# Mutating a nanobody against a Pseudonocardiaceae CBS domain

The site on this CBS domain-containing protein from Pseudonocardiaceae poses a mixed chemical problem: a binder must supply hydrogen-bond partners to an exposed strand while covering the nonpolar side chains beside it. Every structure and outcome here is computed, and none rests on a binding measurement.

Target sequence: MELATAPVISIDDETDALAALRAMHTNQIRHLPVLSAGSCVGIVSETDLLTGLLTRTRGPLPTCGELCRRPAPSVDERASRAHVARVMRESASDAVVVWSGRHVVGVLTAVDLVRSLVQEGETP

Starting nanobody: EVQLVESGGGLVQPGGSLRLSCTASGMISNIKSMGWYRQAPGNQRELAATIKESGRIKYADSVKGRFTISRDKNTVYLQMNSLKPEDTAVYYCHLALSLDEFLFITYWGQGTQVTVSS

Structure prediction before any mutation:
């Protein structure tokens, strides 16, 4: 089963949490790979950003680089659904970065995984 | 649907030159940056050179002074001079398109082999 989807939508590590949340809202996205100098260094969720903003009391807003999960929980594009679920559980993350060789080709969320299982069950 | 087509790789002797090119095709708008990354066997992918929409250029220290990046619309070039065996790698074209003020979409070429050996 193919796990990789659609072009990878990403954000720079220097982008502040408020700007990132606004971009997530505008684009209806809840998880973003975080890039530094073109390389994926982590993944940040809407919850990570909200938590960072709620705990920062002074100074400049936290950045995606500061708040992202490092290293990003990751799977190969050919990973089984069971393996993806295991990585999510072990990392306490509801999203993983999907790699094809050494390229990031997508993000897979727990909702995507659940949707995949529903589609399998709907096959006559 | 965006595709990147790379060309210009090959086998060259130390001290030689190659020119890589990469053309982005499809509906291309709002280019944030284009560039080249390279990966030698057993190593991580590393930046070689990038050029942003503003014209700002960045080179890896290992290639500075020897490589020159340039761009003409949807095509990016990498002129590689004074090539060394350590430059042997697969070179990947990289394209970043702005989706909005903060988000971008990245695309990678399939890679072109550059081999520098005597």
């Amino acid at each position: 089963m193919e796990l990789a989807t659609a072009p990878v939508i990403s954000i720079d590590d220097e982008t502040d949490a408020l700007a990132a949340l606004r971009a997530m809202h505008t684009n209806q996205i809840r998880h973003l790979p975080v890039l530094s100098a073109g390389s994926c260094v982590g993944i940040v969720s809407e919850t990570d950003l909200l938590t960072g903003l709620l705990t920062r009391t002074r100074g400049p807003l936290p950045t995606c680089g500061e708040l992202c999960r490092r290293p990003a929980p990751s799977v190969d594009e050919r990973a089984s659904r069971a393996h993806v679920a295991r990585v999510m559980r072990e990392s306490a993350s509801d999203a993983v970065v999907v790699w094809s060789g050494r390229h990031v080709v997508g993000v897979l969320t727990a909702v995507d995984l659940v949707r995949s299982l529903v589609q399998e069950g709907e096959t006559p | 649907e965006v595709q990147l087509v790379e060309s210009g790789g090959g086998l060259v002797q130390p001290g030689g030159s190659l020119r890589l090119s990469c053309t982005a095709s499809g509906m291309i708008s709002n280019i944030k940056s284009m560039g080249w990354y390279r990966q030698a066997p057993g190593n991580q992918r590393e930046l070689a050179a990038t050029i942003k929409e503003s014209g700002r250029i960045k080179y890896a220290d290992s290639v500075k002074g020897r490589f020159t990046i340039s761009r003409d619309k949807n095509t990016v070039y990498l002129q590689m001079n004074s090539l060394k065996p350590e430059d042997t790698a697969v070179y990947y074209c990289h394209l970043a398109l702005s989706l909005d003020e903060f988000l971008f979409i990245t695309y990678w070429g399939q890679g072109t082999q550059v081999t520098v050996s005597s």

Numbering is sequential along each chain and follows no antibody scheme. In the starting model, binder CDR3 residues F104 and T106 pair backbone to backbone with target S10 and V8. Between them in sequence, I105 rests against target P7, while binder L103 sits among target I9, I11, A23, N27 and L32. The framework meets a second patch around target H103. All mutations are in the binder, and each variant is made from and compared with the best design so far.

## L103Y

Variant L103Y gives a large predicted loss of affinity. The leucine occupies a mostly aliphatic pocket between the target's strands and a helix, whereas the tyrosine variant cannot be placed reliably on the target. A rigid ring with a polar tip is probably too large for this space.

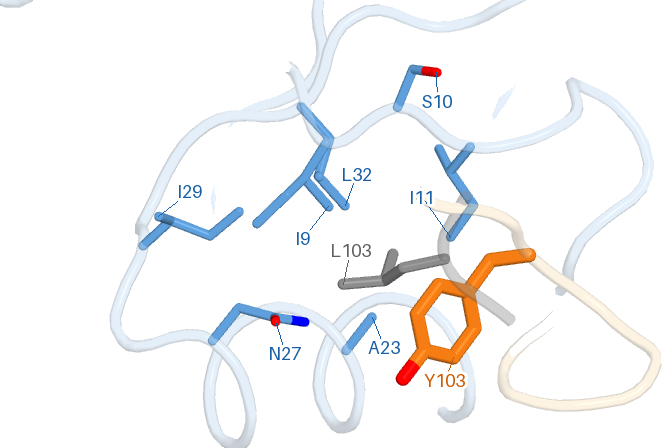
Binder L103Y near target I9, I11, A23, N27 and L32, with the old side chain gray, the new one orange and target residues blue. Throughout, dashed lines are the polar contacts of just the one model drawn; the text follows the consensus of the predictions, so the two can differ.

## I105A

I105A, applied to this binder, yields a looser binder in the prediction. Alanine still reaches target P7, but binder F104 loses side-chain contact with target S10 and I11, and binder Y37 leaves target G38. The larger isoleucine may help seat the neighboring strand.

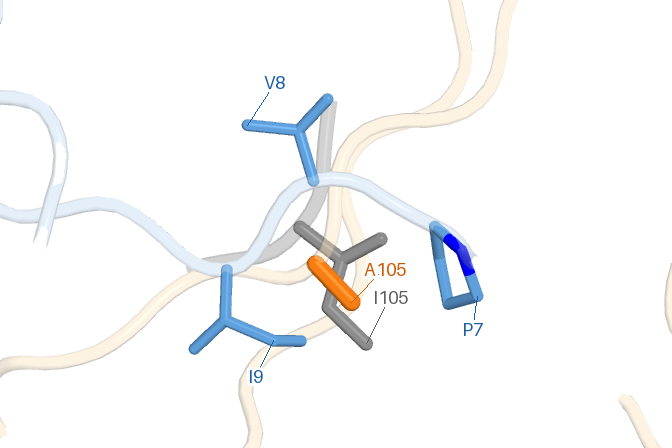
Binder I105A beside target P7, V8 and I9.

## F102Y, F104S and T106S

Think of F102Y, F104S and T106S together as neutral for predicted binding. In CDR3, Y102 keeps the ring contact with target T15 and A19, and both serines keep their backbone hydrogen bonds. S104 gives up the phenylalanine's contacts with target I11, D12 and L35.

The binder also shifts. Its Q39 gains hydrogen bonds to target E77 and S100, and its Y37 moves from target G38 to H103, which binder Y92 leaves. Gains and losses may cancel, and the starting design is retained.

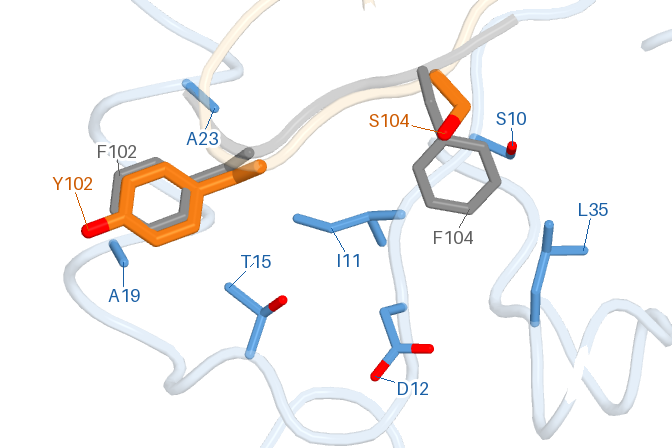
Binder F102Y and F104S near target S10, I11, D12, T15, A19 and L35.

## F104I

F104I is flagged for a predicted loss of affinity. Isoleucine keeps the backbone pairing and adds a hydrogen bond to target S10, but lacks the ring's contacts with target S10, I11, D12 and L35. Serine lacks these too in the preceding, neutral variant, so lost surface may be only part of the cause. A branched side chain may fit poorly here.

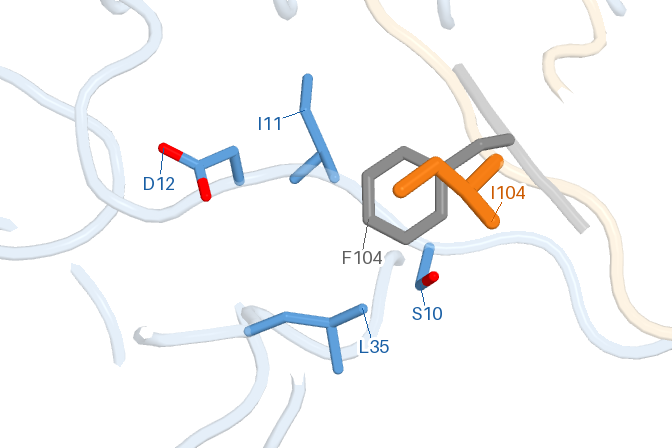
Binder F104I beside target S10, I11, D12 and L35.

## S29R and A96W

With S29R and A96W, predicted binding is worse than for the best design so far. Neither CDR1 position 29 nor CDR3 position 96 touches the target steadily, before or after. The binder shifts, and its Y37, Y92 and F104 lose nonbonded packing with target G38, H103 and S10, respectively. The effect appears indirect and cannot be assigned to either mutation.

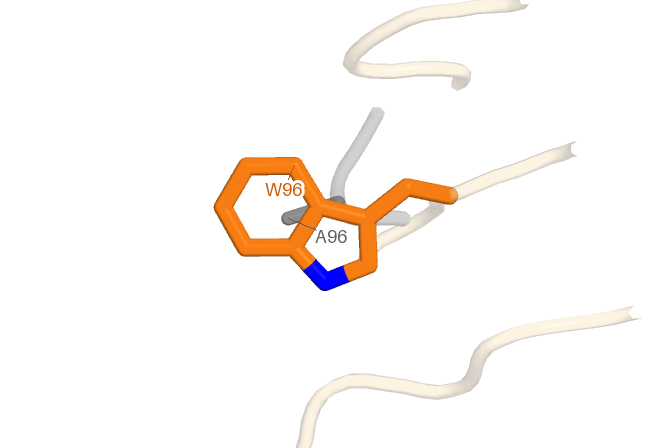
Binder A96W, with no target residue close enough to draw.

## A96W, F102Y and F104S

After A96W, F102Y and F104S, the binder is predicted to bind more tightly. W96 grazes target L35 and G38, where alanine made no steady contact, and Y102 still covers target T15 and A19. S104 trades the ring contacts for an extra hydrogen bond to target S10 and keeps the backbone pairing.

The binder shifts, bringing its Y37, Q39 and Q44 to target H103, E77 and G101, while the Y37 contact with target G38 and the Y92 contact with target H103 lapse. Since both F104 and W96 can reach target L35, shrinking one may make room for the other, although no mutation is isolated here. All three are carried forward.

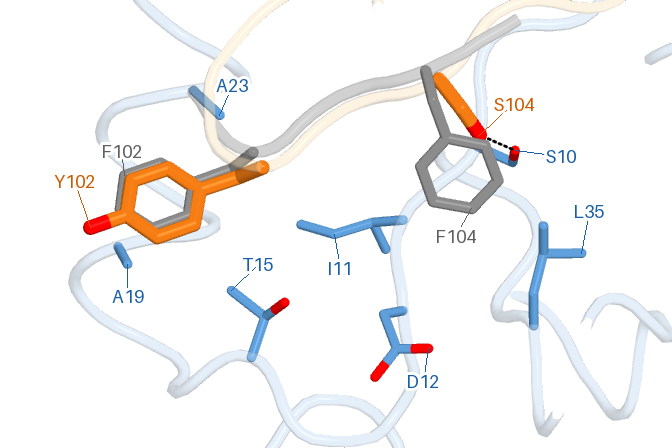
Binder F104S and F102Y near target S10, I11, D12, T15, A19 and L35.

## S104I

Variant S104I leads to a large drop in predicted affinity. Serine hydrogen-bonds to target S10, whereas the isoleucine variant has no dependable modelled position. Isoleucine now fares poorly here in two backgrounds, which suggests that its branched, nonpolar bulk is ill suited to this spot.

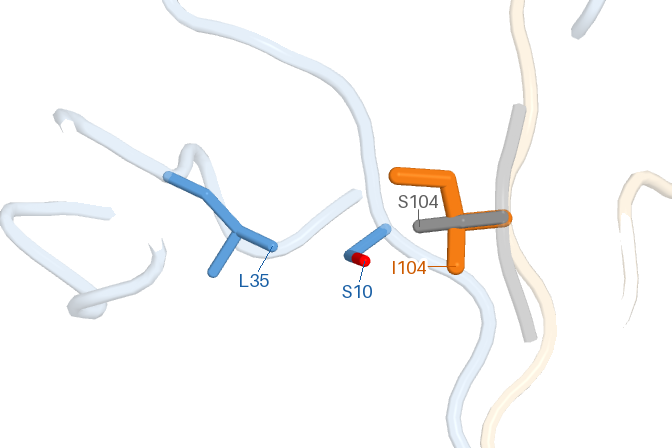
Binder S104I beside target S10 and L35.

## L103M

L103M, applied to the best design so far, weakens modelled binding. Methionine retains target I9, I11, A23 and L32 but loses N27. Binder Y102 gains a backbone hydrogen bond with target D12, while binder S104 loses its extra bond to target S10. Together with the tyrosine result, this suggests that the pocket selects for leucine's compact shape as well as nonpolar character.

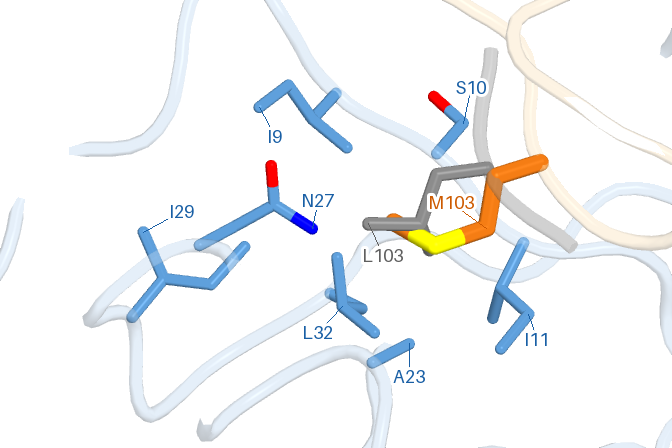
Binder L103M among target I9, I11, A23, N27 and L32.

## S54G, Y102H and S104P

Think of S54G, Y102H and S104P as a major downgrade to predicted binding. No reliable arrangement of the complex emerges. Binder S54, in CDR2, has no steady contact to lose, and histidine puts a smaller, more polar ring where tyrosine covers target T15 and A19. Proline lacks the backbone NH used in strand pairing, making it a plausible but unisolated cause at the position facing target S10.

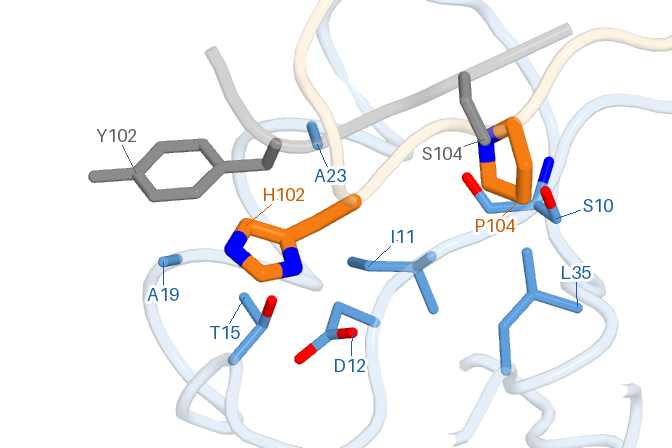
Binder Y102H and S104P, laid onto the earlier design's pose, near target S10, I11, D12, T15 and A19.

## D100Q, L103M and I105W

D100Q, L103M and I105W are flagged for a large predicted loss of affinity. Beforehand, binder D100 hydrogen-bonds to target N27, L103 fills the pocket, and I105 lies against target P7 and I9. Afterward, the binder's placement is uncertain. L103M alone costs less, so removing the charge at 100, adding a bulky indole at 105, or both probably add to the penalty.

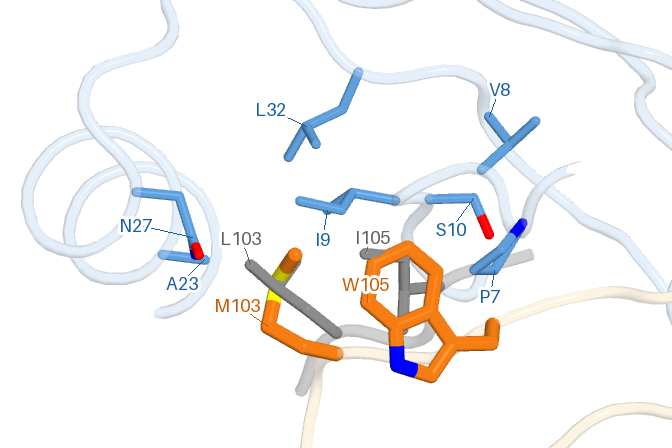
Binder L103M and I105W near target P7, V8, I9, A23, N27 and L32.

## S98P and T106S

With S98P and T106S, predicted binding is better than for the best design so far. Position 98 stays clear of the target, S106 preserves the backbone bond to target V8, and binder S104 loses its extra bond to target S10. These contacts do not explain the gain. Proline may stiffen CDR3 in a useful shape, but its contribution is not isolated. Both mutations are kept.

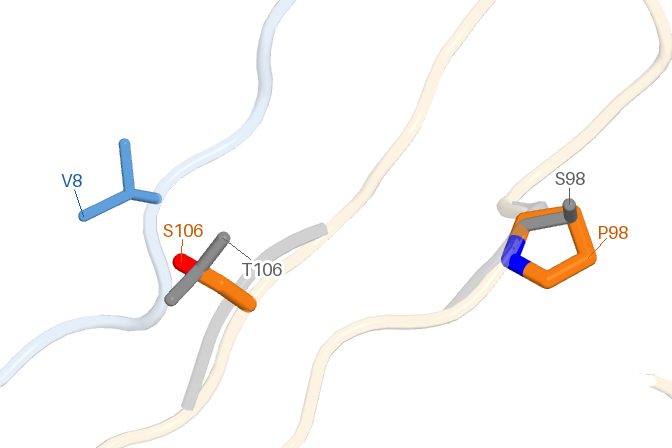
Binder T106S and S98P, shown with target V8.

## L99E and Y107R

After L99E and Y107R, the binder is expected to bind far more loosely. Glutamate abandons the leucine's contact with target I9, and arginine only brushes target P7, against which the tyrosine rests. Charged groups are probably poor covers for these nonpolar residues.

The framework also loses the bonds from Q39 and R45 to target E77 and from W108 to the backbone of target V104. New contacts of binder W96 with target V8, S10 and L35 do not compensate.

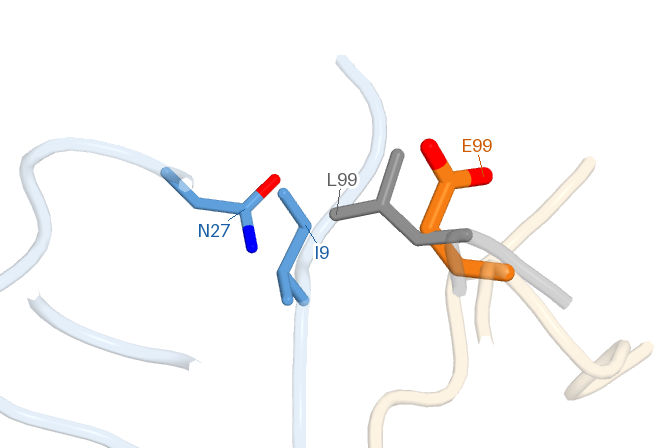
Binder L99E near target I9 and N27.

## L97M

Variant L97M brings a predicted gain in affinity. Neither side chain at this CDR3 position contacts the target steadily, but the adjacent binder W96 now settles against target L35. Methionine may act indirectly by adjusting how the loop presents the tryptophan. The mutation is carried forward.

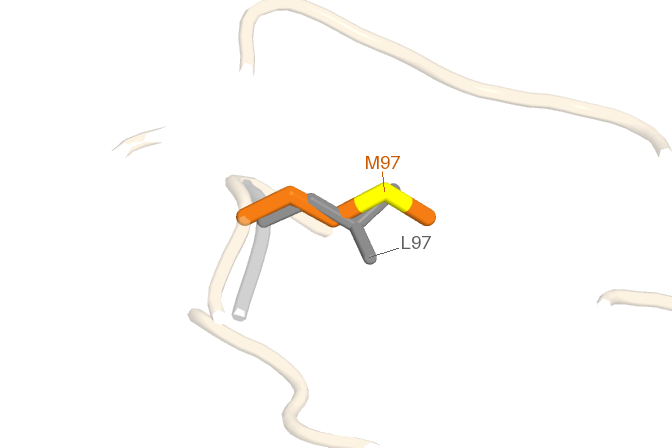
Binder L97M, with no target residue close enough to draw.

## S29R

S29R, applied alone, yields predicted binding comparable to the best design so far. Neither serine nor arginine engages the target, so the added charge appears to have no partner. The earlier loss with S29R and A96W may therefore reflect W96 alongside F104, although the backgrounds differ. S29 is retained.

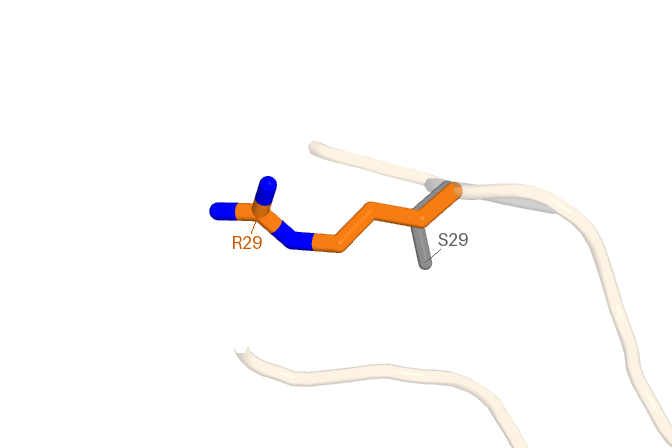
Binder S29R, with no target residue close enough to draw.

## I28V, E53S and K58N

Think of I28V, E53S and K58N as leaving predicted binding about the same. These CDR1 and CDR2 positions make no steady target contact in either form, which probably explains why trimming a methyl group and removing two charges matters little. None is carried forward.

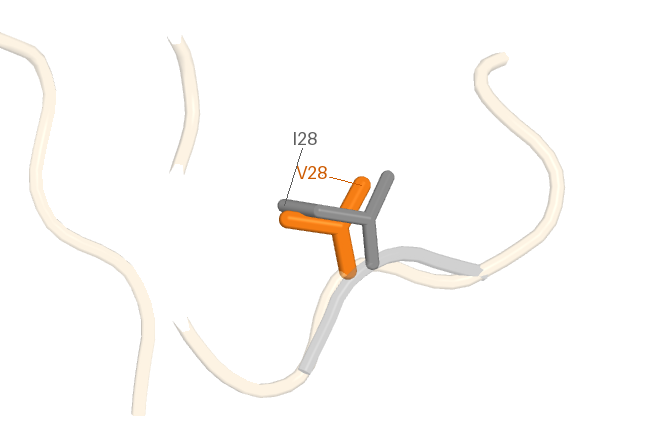
Binder I28V, with no target residue close enough to draw.

## The final design

The best design overall is the L97M variant, which carries A96W, L97M, S98P, F102Y, F104S and T106S. Its interface is modelled with confidence, and it is predicted to bind far better than the starting nanobody.

Final sequence: EVQLVESGGGLVQPGGSLRLSCTASGMISNIKSMGWYRQAPGNQRELAATIKESGRIKYADSVKGRFTISRDKNTVYLQMNSLKPEDTAVYYCHLWMPLDEYLSISYWGQGTQVTVSS

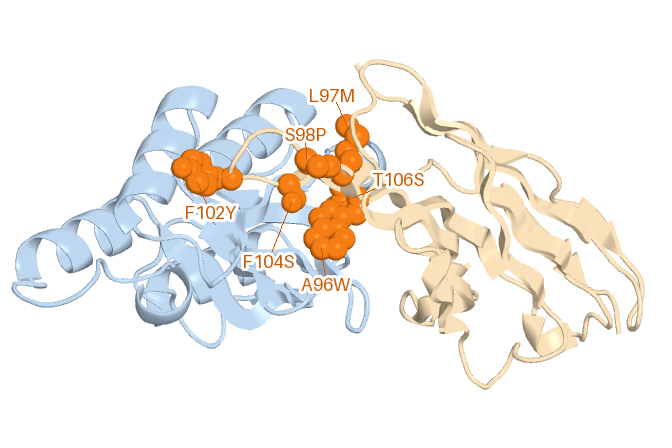
The whole final complex, with the target pale blue, the binder pale orange and side chains that differ from the start as orange spheres.

## What this target wants from a binder

The predictions favor a CDR3 that pairs its backbone at 104 and 106 with target S10 and V8. Serine serves at both positions, and at 104 it accompanies a tryptophan at 96 that covers target L35 and G38. Leucine is preferred at binder 103, in the pocket formed by target I9, I11, A23, N27 and L32, and isoleucine at binder 105, against target P7 and I9.

Around this core, the favored design has L99 against target I9, D100 bonded to target N27, an aromatic ring at 102 over target T15 and A19, and Y107 against target P7. Binder M97, and possibly P98, appear to help without direct contact. Framework residues Y37, Q39, Q44, R45 and W108 hold the second patch, at target E77, S100, G101 and H103 to V105, while the tested CDR1 and CDR2 positions seem to contribute little.

The predictions argue against tyrosine or methionine at binder 103, isoleucine at 104 and alanine at 105. On evidence from combined mutations only, they also disfavor proline at 104, tryptophan at 105 and charged side chains at 99 and 107.